Designing a minibinder against a cyanobacterial four-helix bundle

A tryptophan on one of the target's helices marks one end of this binding site, offering a broad aromatic face to pack against. From there a largely nonpolar strip, bordered by charged and polar side chains, runs along the helices to a loop. The target is a four-helix bundle protein from Cyanophyceae, and the binder is a 63-residue minibinder with two helices.

Target sequence: MGGTPKTALPPQDRAASLTDQIRRSSRSVCANLAEAWRKRRYKAAFVAKLNDCEAEAAETQVWLTFAVKCQYLTVEEVRELYGNYNQILSGLVKMIINPDNWLLD

Starting binder: MNAKEKVKDDDDFFEELVERLGGDNASPPKQYMVDIIRLVLETAKRYIRLRDKKEKAERGESN

The predicted pose of the binder on its target:
């Protein structure tokens, strides 16, 4: 039970792959939000893009939990990042729930 | 060469997004979305910085 018989290292490729996933999903949140802003003339288009943002934000939170489980970051470091995403999700949900407050004429 | 332009790529991406939102002169509703975008990008930058530090420490330990 003592030592882990694991292969000596997760390659840096695994850590880099998770970093790439987080970068990609984070940029997707931003890109979809910018598109939602441009589609505020119609409620359904606006909300649809916000739903895409929410899905990507939730995916990013999943990747953050993997970073802890794989020990790429400490619990303390990820807790801060995960908390930021709770704020991001809260902001997105406010717009989704009350989209009329955000529509432009 | 090794410090790659990952951080610069994120700054360029942010500038493009702010432009698509109508520039830096944000009205209050725009400011809400700009704040969300800023938090998303700052969070990604912090993740990348933390990983970069750990990778440097791993290389530096092998001297």
């Amino acid at each position: 039970m003592g030592g882990t018989p694991k292969t000596a290292l997760p390659p840096q490729d695994r850590a880099a792959s998770l970093t790439d996933q987080i970068r990609r999903s984070s940029r997707s949140v931003c890109a979809n939000l910018a598109e939602a802003w441009r589609k505020r003339r119609y409620k359904a288009a606006f909300v649809a893009k916000l739903n895409d943002c929410e899905a990507e934000a939730a995916e990013t939170q999943v990747w953050l939990t993997f970073a802890v489980k794989c020990q790429y970051l400490t619990v303390e470091e990820v807790r801060e990042l995960y908390g930021n995403y709770n704020q991001i999700l809260s902001g997105l949900v406010k717009m989704i729930i009350n989209p009329d407050n955000w529509l432009l004429d | 060469m090794n410090a790659k332009e990952k951080v610069k790529d994120d700054d360029d991406f942010f500038e493009e997004l702010v432009e698509r939102l109508g520039g830096d002169n944000a009205s209050p509703p725009k400011q809400y979305m700009v704040d969300i975008i800023r938090l998303v990008l700052e969070t990604a930058k912090r993740y990348i910085r933390l990983r970069d530090k750990k990778e440097k420490a791993e290389r530096g330990e092998s001297n």

All structures here are models, and every effect on binding comes from calculation rather than experiment. Each round mutates the working design, meaning the best binder so far, and is compared with it. Mutations carry forward only where I say so.

1. D9P/R46K performs about the same as the starting design in silico. On the binder's second helix, Lys46 keeps the salt bridge to target Glu80 and the packing on Leu81, as expected when one long, positive side chain replaces another. On the first helix, Pro9 only grazes target Arg27, where Asp9 has no steady contact, and binder Asp11 picks up a salt bridge to that arginine.

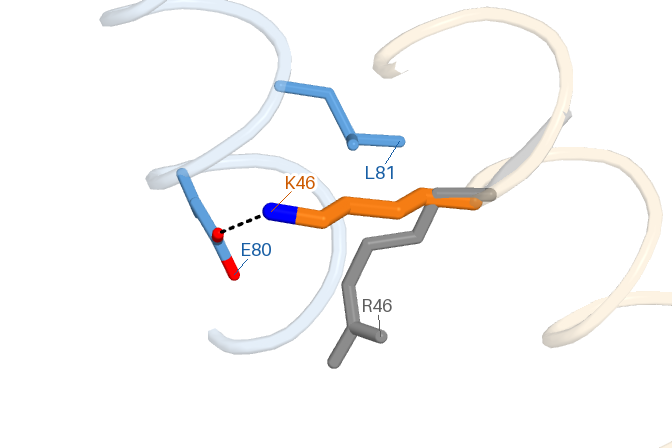
R46K beside target Glu80 and Leu81, with the old side chain in gray, the new one in orange and target residues in blue. Dashes in these pictures mark polar contacts in a single prediction; the description keeps to bonds found in a majority of the models.

2. D10G/R51L underperforms in silico by a wide margin. Gly10 gives up the aspartate's salt bridge to target Arg27. Binder Arg51 lies against the target loop at Tyr72 and Leu73 and hydrogen bonds to the Tyr72 backbone, whereas leucine cannot make that bond and settles against target Leu18, Thr19 and Leu73. Binder Tyr47 also loses target Thr19 and Ala67. Either mutation could be responsible.

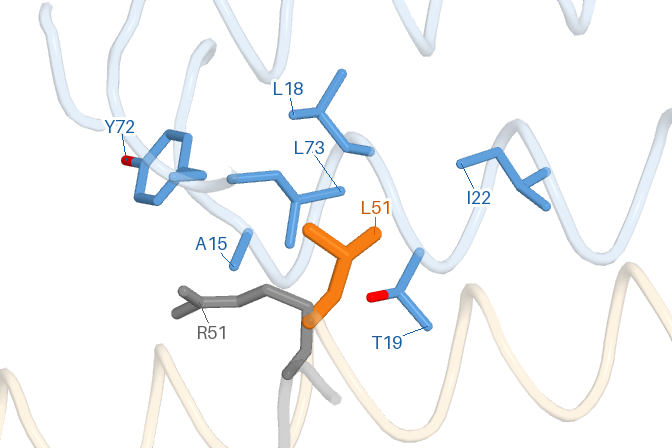
R51L among target Leu18, Thr19, Tyr72 and Leu73.

3. With T43Y/E55S, the binder heavily underperforms the working design in silico. Binder Thr43 fits among target Leu81, Asn84 and Tyr85 and hydrogen bonds to Asn84, while Glu55 hardly reaches target Gln12. The mutant cannot be placed reliably on the target, so its contacts are unknown. A tyrosine too bulky for the threonine's niche is a plausible cause, but only an inference.

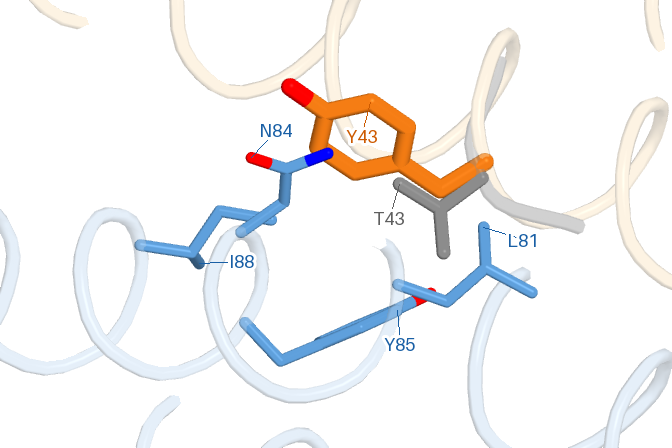
T43Y with target Leu81, Asn84, Tyr85 and Ile88.

4. K6R/F13R comes out roughly level in silico. Neither first-helix position holds a steady target contact before or after, which may be why even an aromatic-to-charged swap is tolerated. Elsewhere, binder Ile36 gains target Leu92 and Ile48 gains target Arg23, while Tyr32 slips off target Gly91.

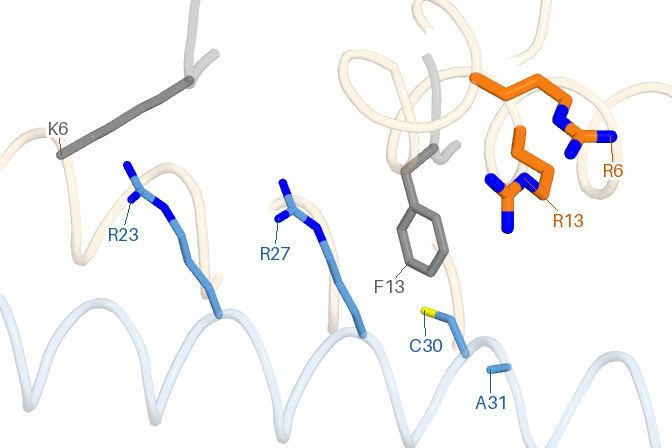
F13R and K6R, shown with target Arg23, Arg27, Cys30 and Ala31.

5. The pair K6W/T43M underperforms in silico. Met43 still packs against target Leu81, Asn84 and Tyr85, but it lacks threonine's hydroxyl and loses the hydrogen bond to Asn84. Binder Leu39 and Leu41 lose target Gln87 and Cys30 respectively, suggesting that the longer side chain disturbs how the helix sits. The first helix may contribute too: Trp6 merely brushes target Arg23, and binder Arg20 ends up near the like-charged target Arg38.

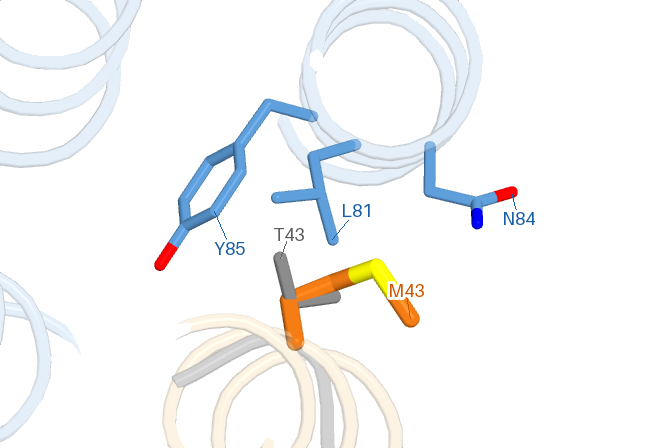
T43M against target Leu81, Asn84 and Tyr85.

6. E19W/R20Q makes no appreciable difference in silico. Both positions are on the binder's first helix, and neither the old nor the new side chains engage the target steadily. A large aromatic ring presumably adds little when it has no surface to cover.

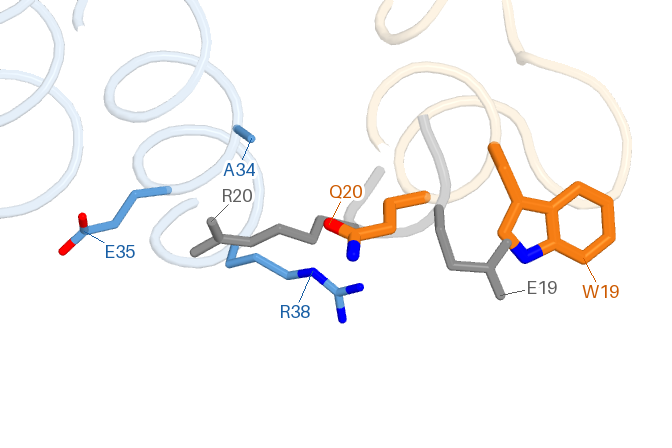
R20Q and E19W, shown with target Ala34, Glu35 and Arg38.

7. K8Q/R20W outperforms the working design in silico, and both mutations carry forward. Unlike the arginine, Trp20 rests on target Ala34 and Arg38, with a backbone hydrogen bond to Arg38. Position 8 stays off the interface, but its neighbors engage: binder Lys6 pairs with target Asp20, and Asp9 gains a salt bridge to target Arg23 and a backbone hydrogen bond to Arg27. The predicted gain may reflect better seating of the whole first helix, and neither mutation can take sole credit.

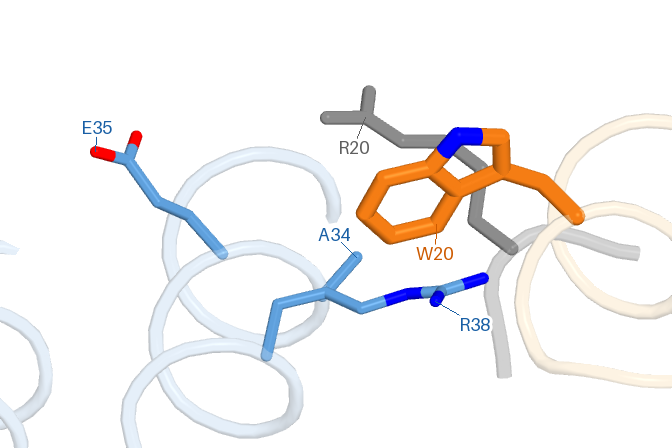
R20W beside target Ala34, Glu35 and Arg38.

8. In silico, L41Y/R51N underperforms the new working design. Tyr41 fails to keep the leucine's packing on target Cys30. The short Asn51 hydrogen bonds to target Thr19 in place of arginine's contacts with Tyr72 and Leu73, and binder Lys54 loses Leu73 as well. As in round 2, releasing the loop accompanies a poorer result, though again alongside another mutation.

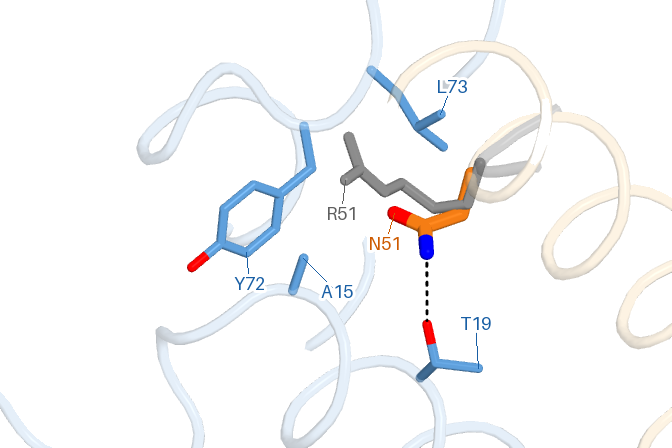
R51N with target Ala15, Thr19, Tyr72 and Leu73.

9. D9N/Y32V underperforms in silico. Binder Tyr32 spans target Gly91, Lys94, Met95 and Trp102 and hydrogen bonds to the Gly91 backbone, whereas the small valine reaches only Met95. Neutral Asn9 cannot keep the aspartate's salt bridges to target Arg23 and Arg27, and binder Lys6 lets go of target Asp20 and Arg23. Lost packing and lost charge pairing are both plausible costs.

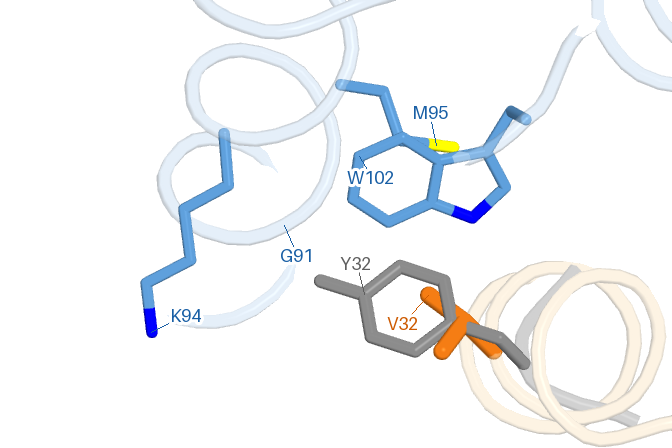
Y32V among target Gly91, Lys94, Met95 and Trp102.

10. The K6G/L17F variant underperforms the working design in silico. Gly6 removes the lysine's salt bridge to target Asp20 and its packing on Arg23, and binder Asp9 loses its hold on target Arg23 and Arg27. Where Leu17 fits against target Cys30 and Ala34, the larger Phe17 only skims Ala34. The first helix appears to loosen, perhaps helped by glycine's low helix propensity.

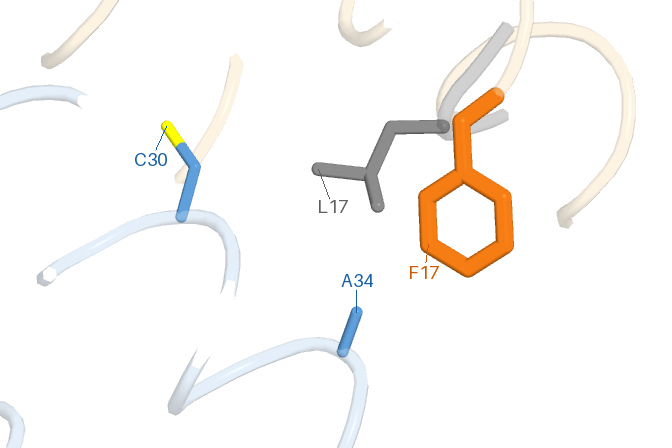
L17F beside target Cys30 and Ala34.

11. P29W/K30V, at the start of the binder's second helix, underperforms in silico. Trp29 keeps proline's contacts with target Trp37 and Trp102 and adds Arg40, but Val30 loses the lysine's packing on Trp37. Binder Leu17 also comes off target Ala34, and Met33 off target Phe46. The bulky ring may shift its neighbors, or the branched valine may suit this helical position poorly.

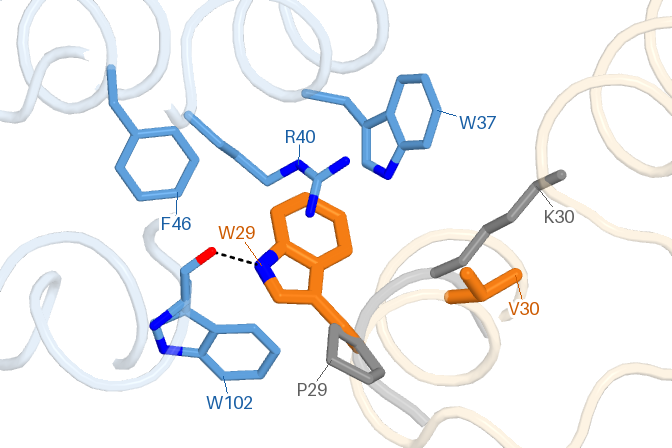
P29W and K30V with target Trp37, Arg40, Phe46 and Trp102.

12. D9E/K54H roughly ties with the working design in silico. Glu9 preserves the aspartate's interactions with target Arg23 and Arg27, suggesting that charge matters more than length for this pairing, although binder Lys6 loses its salt bridge to target Asp20. His54 trades packing on target Tyr72 and Leu73 for packing and a hydrogen bond at Glu77.

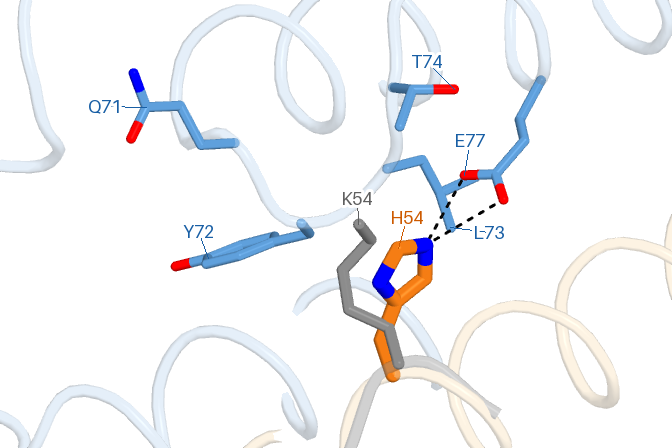
K54H near target Tyr72, Leu73, Thr74 and Glu77.

13. With V34I/L39Y, the binder outperforms in silico and becomes the working design. Tyr39 retains leucine's packing on target Asn84, Gln87 and Ile88 and adds hydrogen bonds to Asn84 and Gln87. A ring tipped with a hydroxyl suits this partly polar edge of the site. Binder position 34 has no steady target contact with either side chain, so Tyr39 is the likelier contributor, though it is not tested alone.

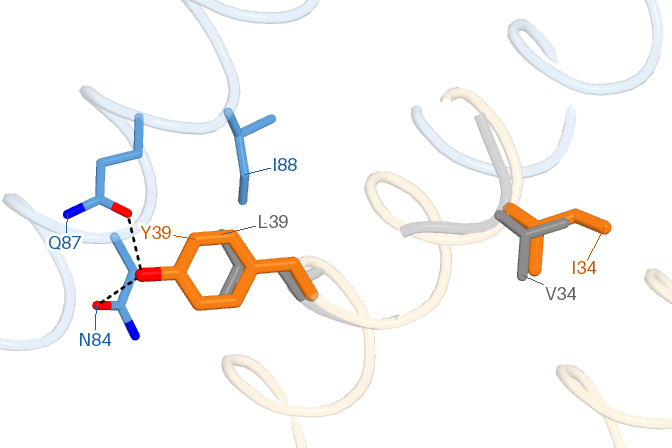
L39Y and V34I, shown with target Asn84, Gln87 and Ile88.

14. K30G/K54Y underperforms that design in silico. Lacking a side chain, Gly30 keeps only a trace of the lysine's contact with target Trp37, and it may make the helix floppier. Tyr54 lies against target Leu73 and Glu77 and hydrogen bonds to the latter, but forfeits the lysine's salt bridge to Glu77 and contact with Tyr72. The two effects cannot be separated.

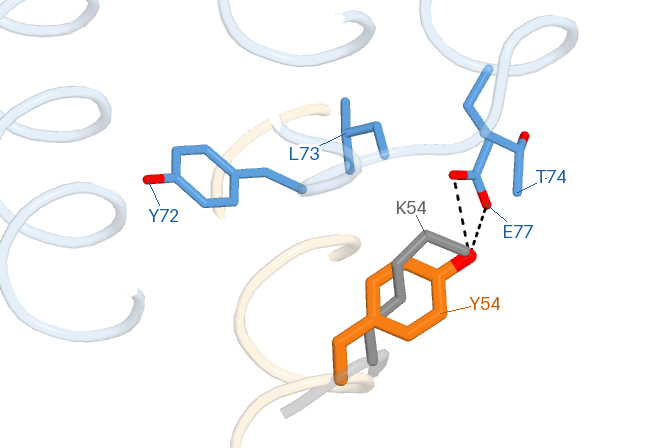
K54Y near target Tyr72, Leu73, Thr74 and Glu77.

15. W20Y/V40I leaves performance essentially unchanged in silico. Tyr20 reproduces the tryptophan's contacts with target Ala34 and Arg38, and Ile40 covers the same target residues as valine: Ser26, Val29, Cys30 and Ile88. Both swaps conserve the side chain's character, which probably explains the tolerance.

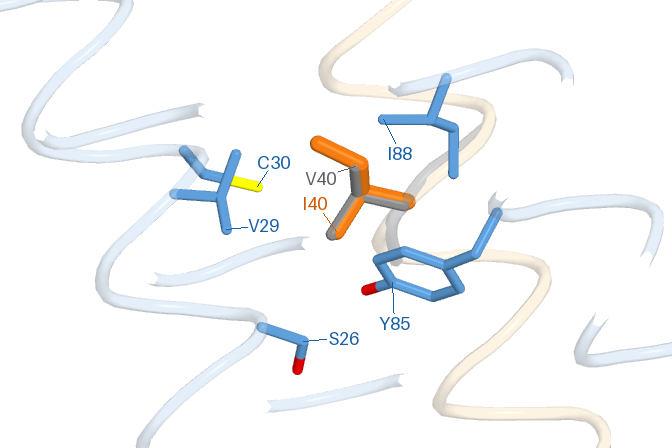
V40I among target Ser26, Val29, Cys30 and Ile88.

16. The combination W20R/K30A outperforms in silico and is kept. Ala30 still packs on target Trp37, and binder Pro29 gains a backbone hydrogen bond to target Trp102, though that bond also appears in round 15 without a net benefit. Alanine favors helices and may present a tidier surface to the ring. Meanwhile, the restored Arg20 abandons target Ala34 and Arg38 and only grazes Trp37. The contacts do not fully explain this result, and they caution against crediting round 7 to Trp20 alone.

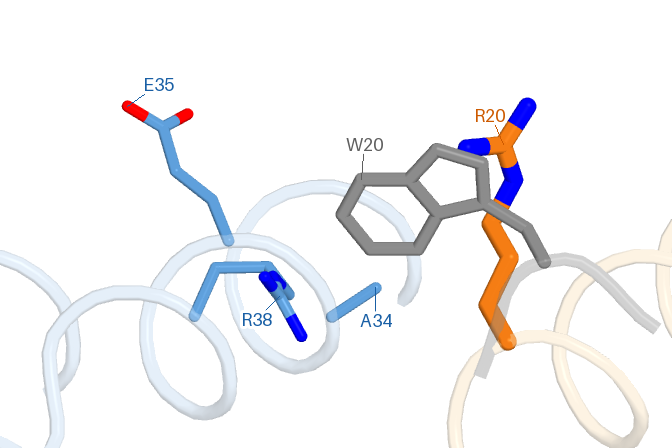
W20R beside target Ala34, Glu35 and Arg38.

17. Y32E/Y39F is on a par with the working design in silico. Glu32 gives up target Gly91 and Met95 but keeps Trp102 and forms a salt bridge to Lys94, a possible compensation that valine cannot offer in round 9. Phe39 keeps the tyrosine's packing without its hydrogen bond to target Asn84. The ring may therefore matter more than the hydroxyl, unless the two mutations offset each other.

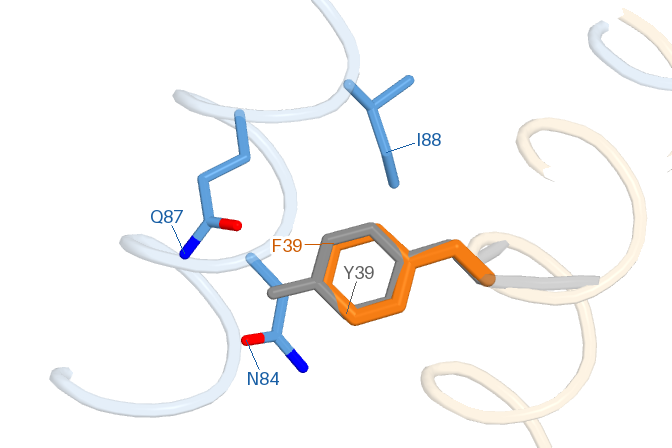
Y39F against target Asn84, Gln87 and Ile88.

18. In silico, R46E/L50M about matches the working design. Glu46 still packs on target Leu81 but replaces the salt bridge to Glu80 with an approach of like charges. Met50 keeps leucine's contacts with target Leu73 and Glu77 and extends to Leu81. Either the added packing balances the repulsion or this salt bridge contributes little.

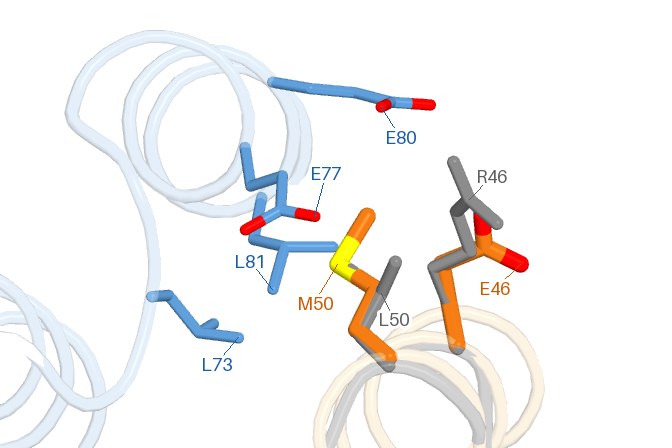
L50M and R46E with target Leu73, Glu77, Glu80 and Leu81.

The best design overall is the one from round 16, which far outperforms the start in silico and has a confidently predicted interface. It carries K8Q/K30A/V34I/L39Y, with position 20 back at arginine.

Final binder: MNAKEKVQDDDDFFEELVERLGGDNASPPAQYMIDIIRYVLETAKRYIRLRDKKEKAERGESN

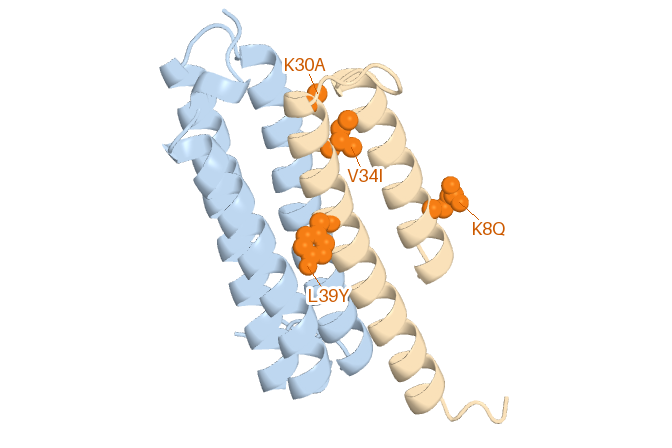
The final complex, with the target in pale blue, the binder in pale orange and side chains that differ from the start as orange spheres.

So what does this target want? The predictions favor a long helix that lays nonpolar side chains along the bundle. Binder Met33, Ile36, Ile37, Val40 and Leu41 cover the area around target Cys30, Leu33 and Ile88, while Tyr47 and Leu50 continue toward the loop at Leu73. Several of these are never mutated, so their role rests on modelled contacts, and the other preferences are inferred from paired mutations.

Along that helix, the models prefer alanine at binder position 30 against target Trp37, an aromatic ring at 39, a small hydrogen-bonding threonine at 43, and arginine at 51 to reach the target Tyr72 backbone. Position 32 accepts a broad tyrosine or a glutamate that pairs with target Lys94, and the charge at 46 looks negotiable. On the first helix they favor complementary charges, with Lys6 facing target Asp20 and acidic residues at 9 and 10 facing target Arg23 and Arg27, plus leucine at 17.

For predicted binding, the things to avoid are bulky side chains at 43, shorter neutral ones at 51, valine at 30 or 32, glycine at 6, 10 or 30, and loss of the charge at 9 once it is paired. Larger aromatics at 17, 29, 41 and 54 also appear only in underperforming variants, so the predictions favor added bulk only where it preserves the contacts already in place.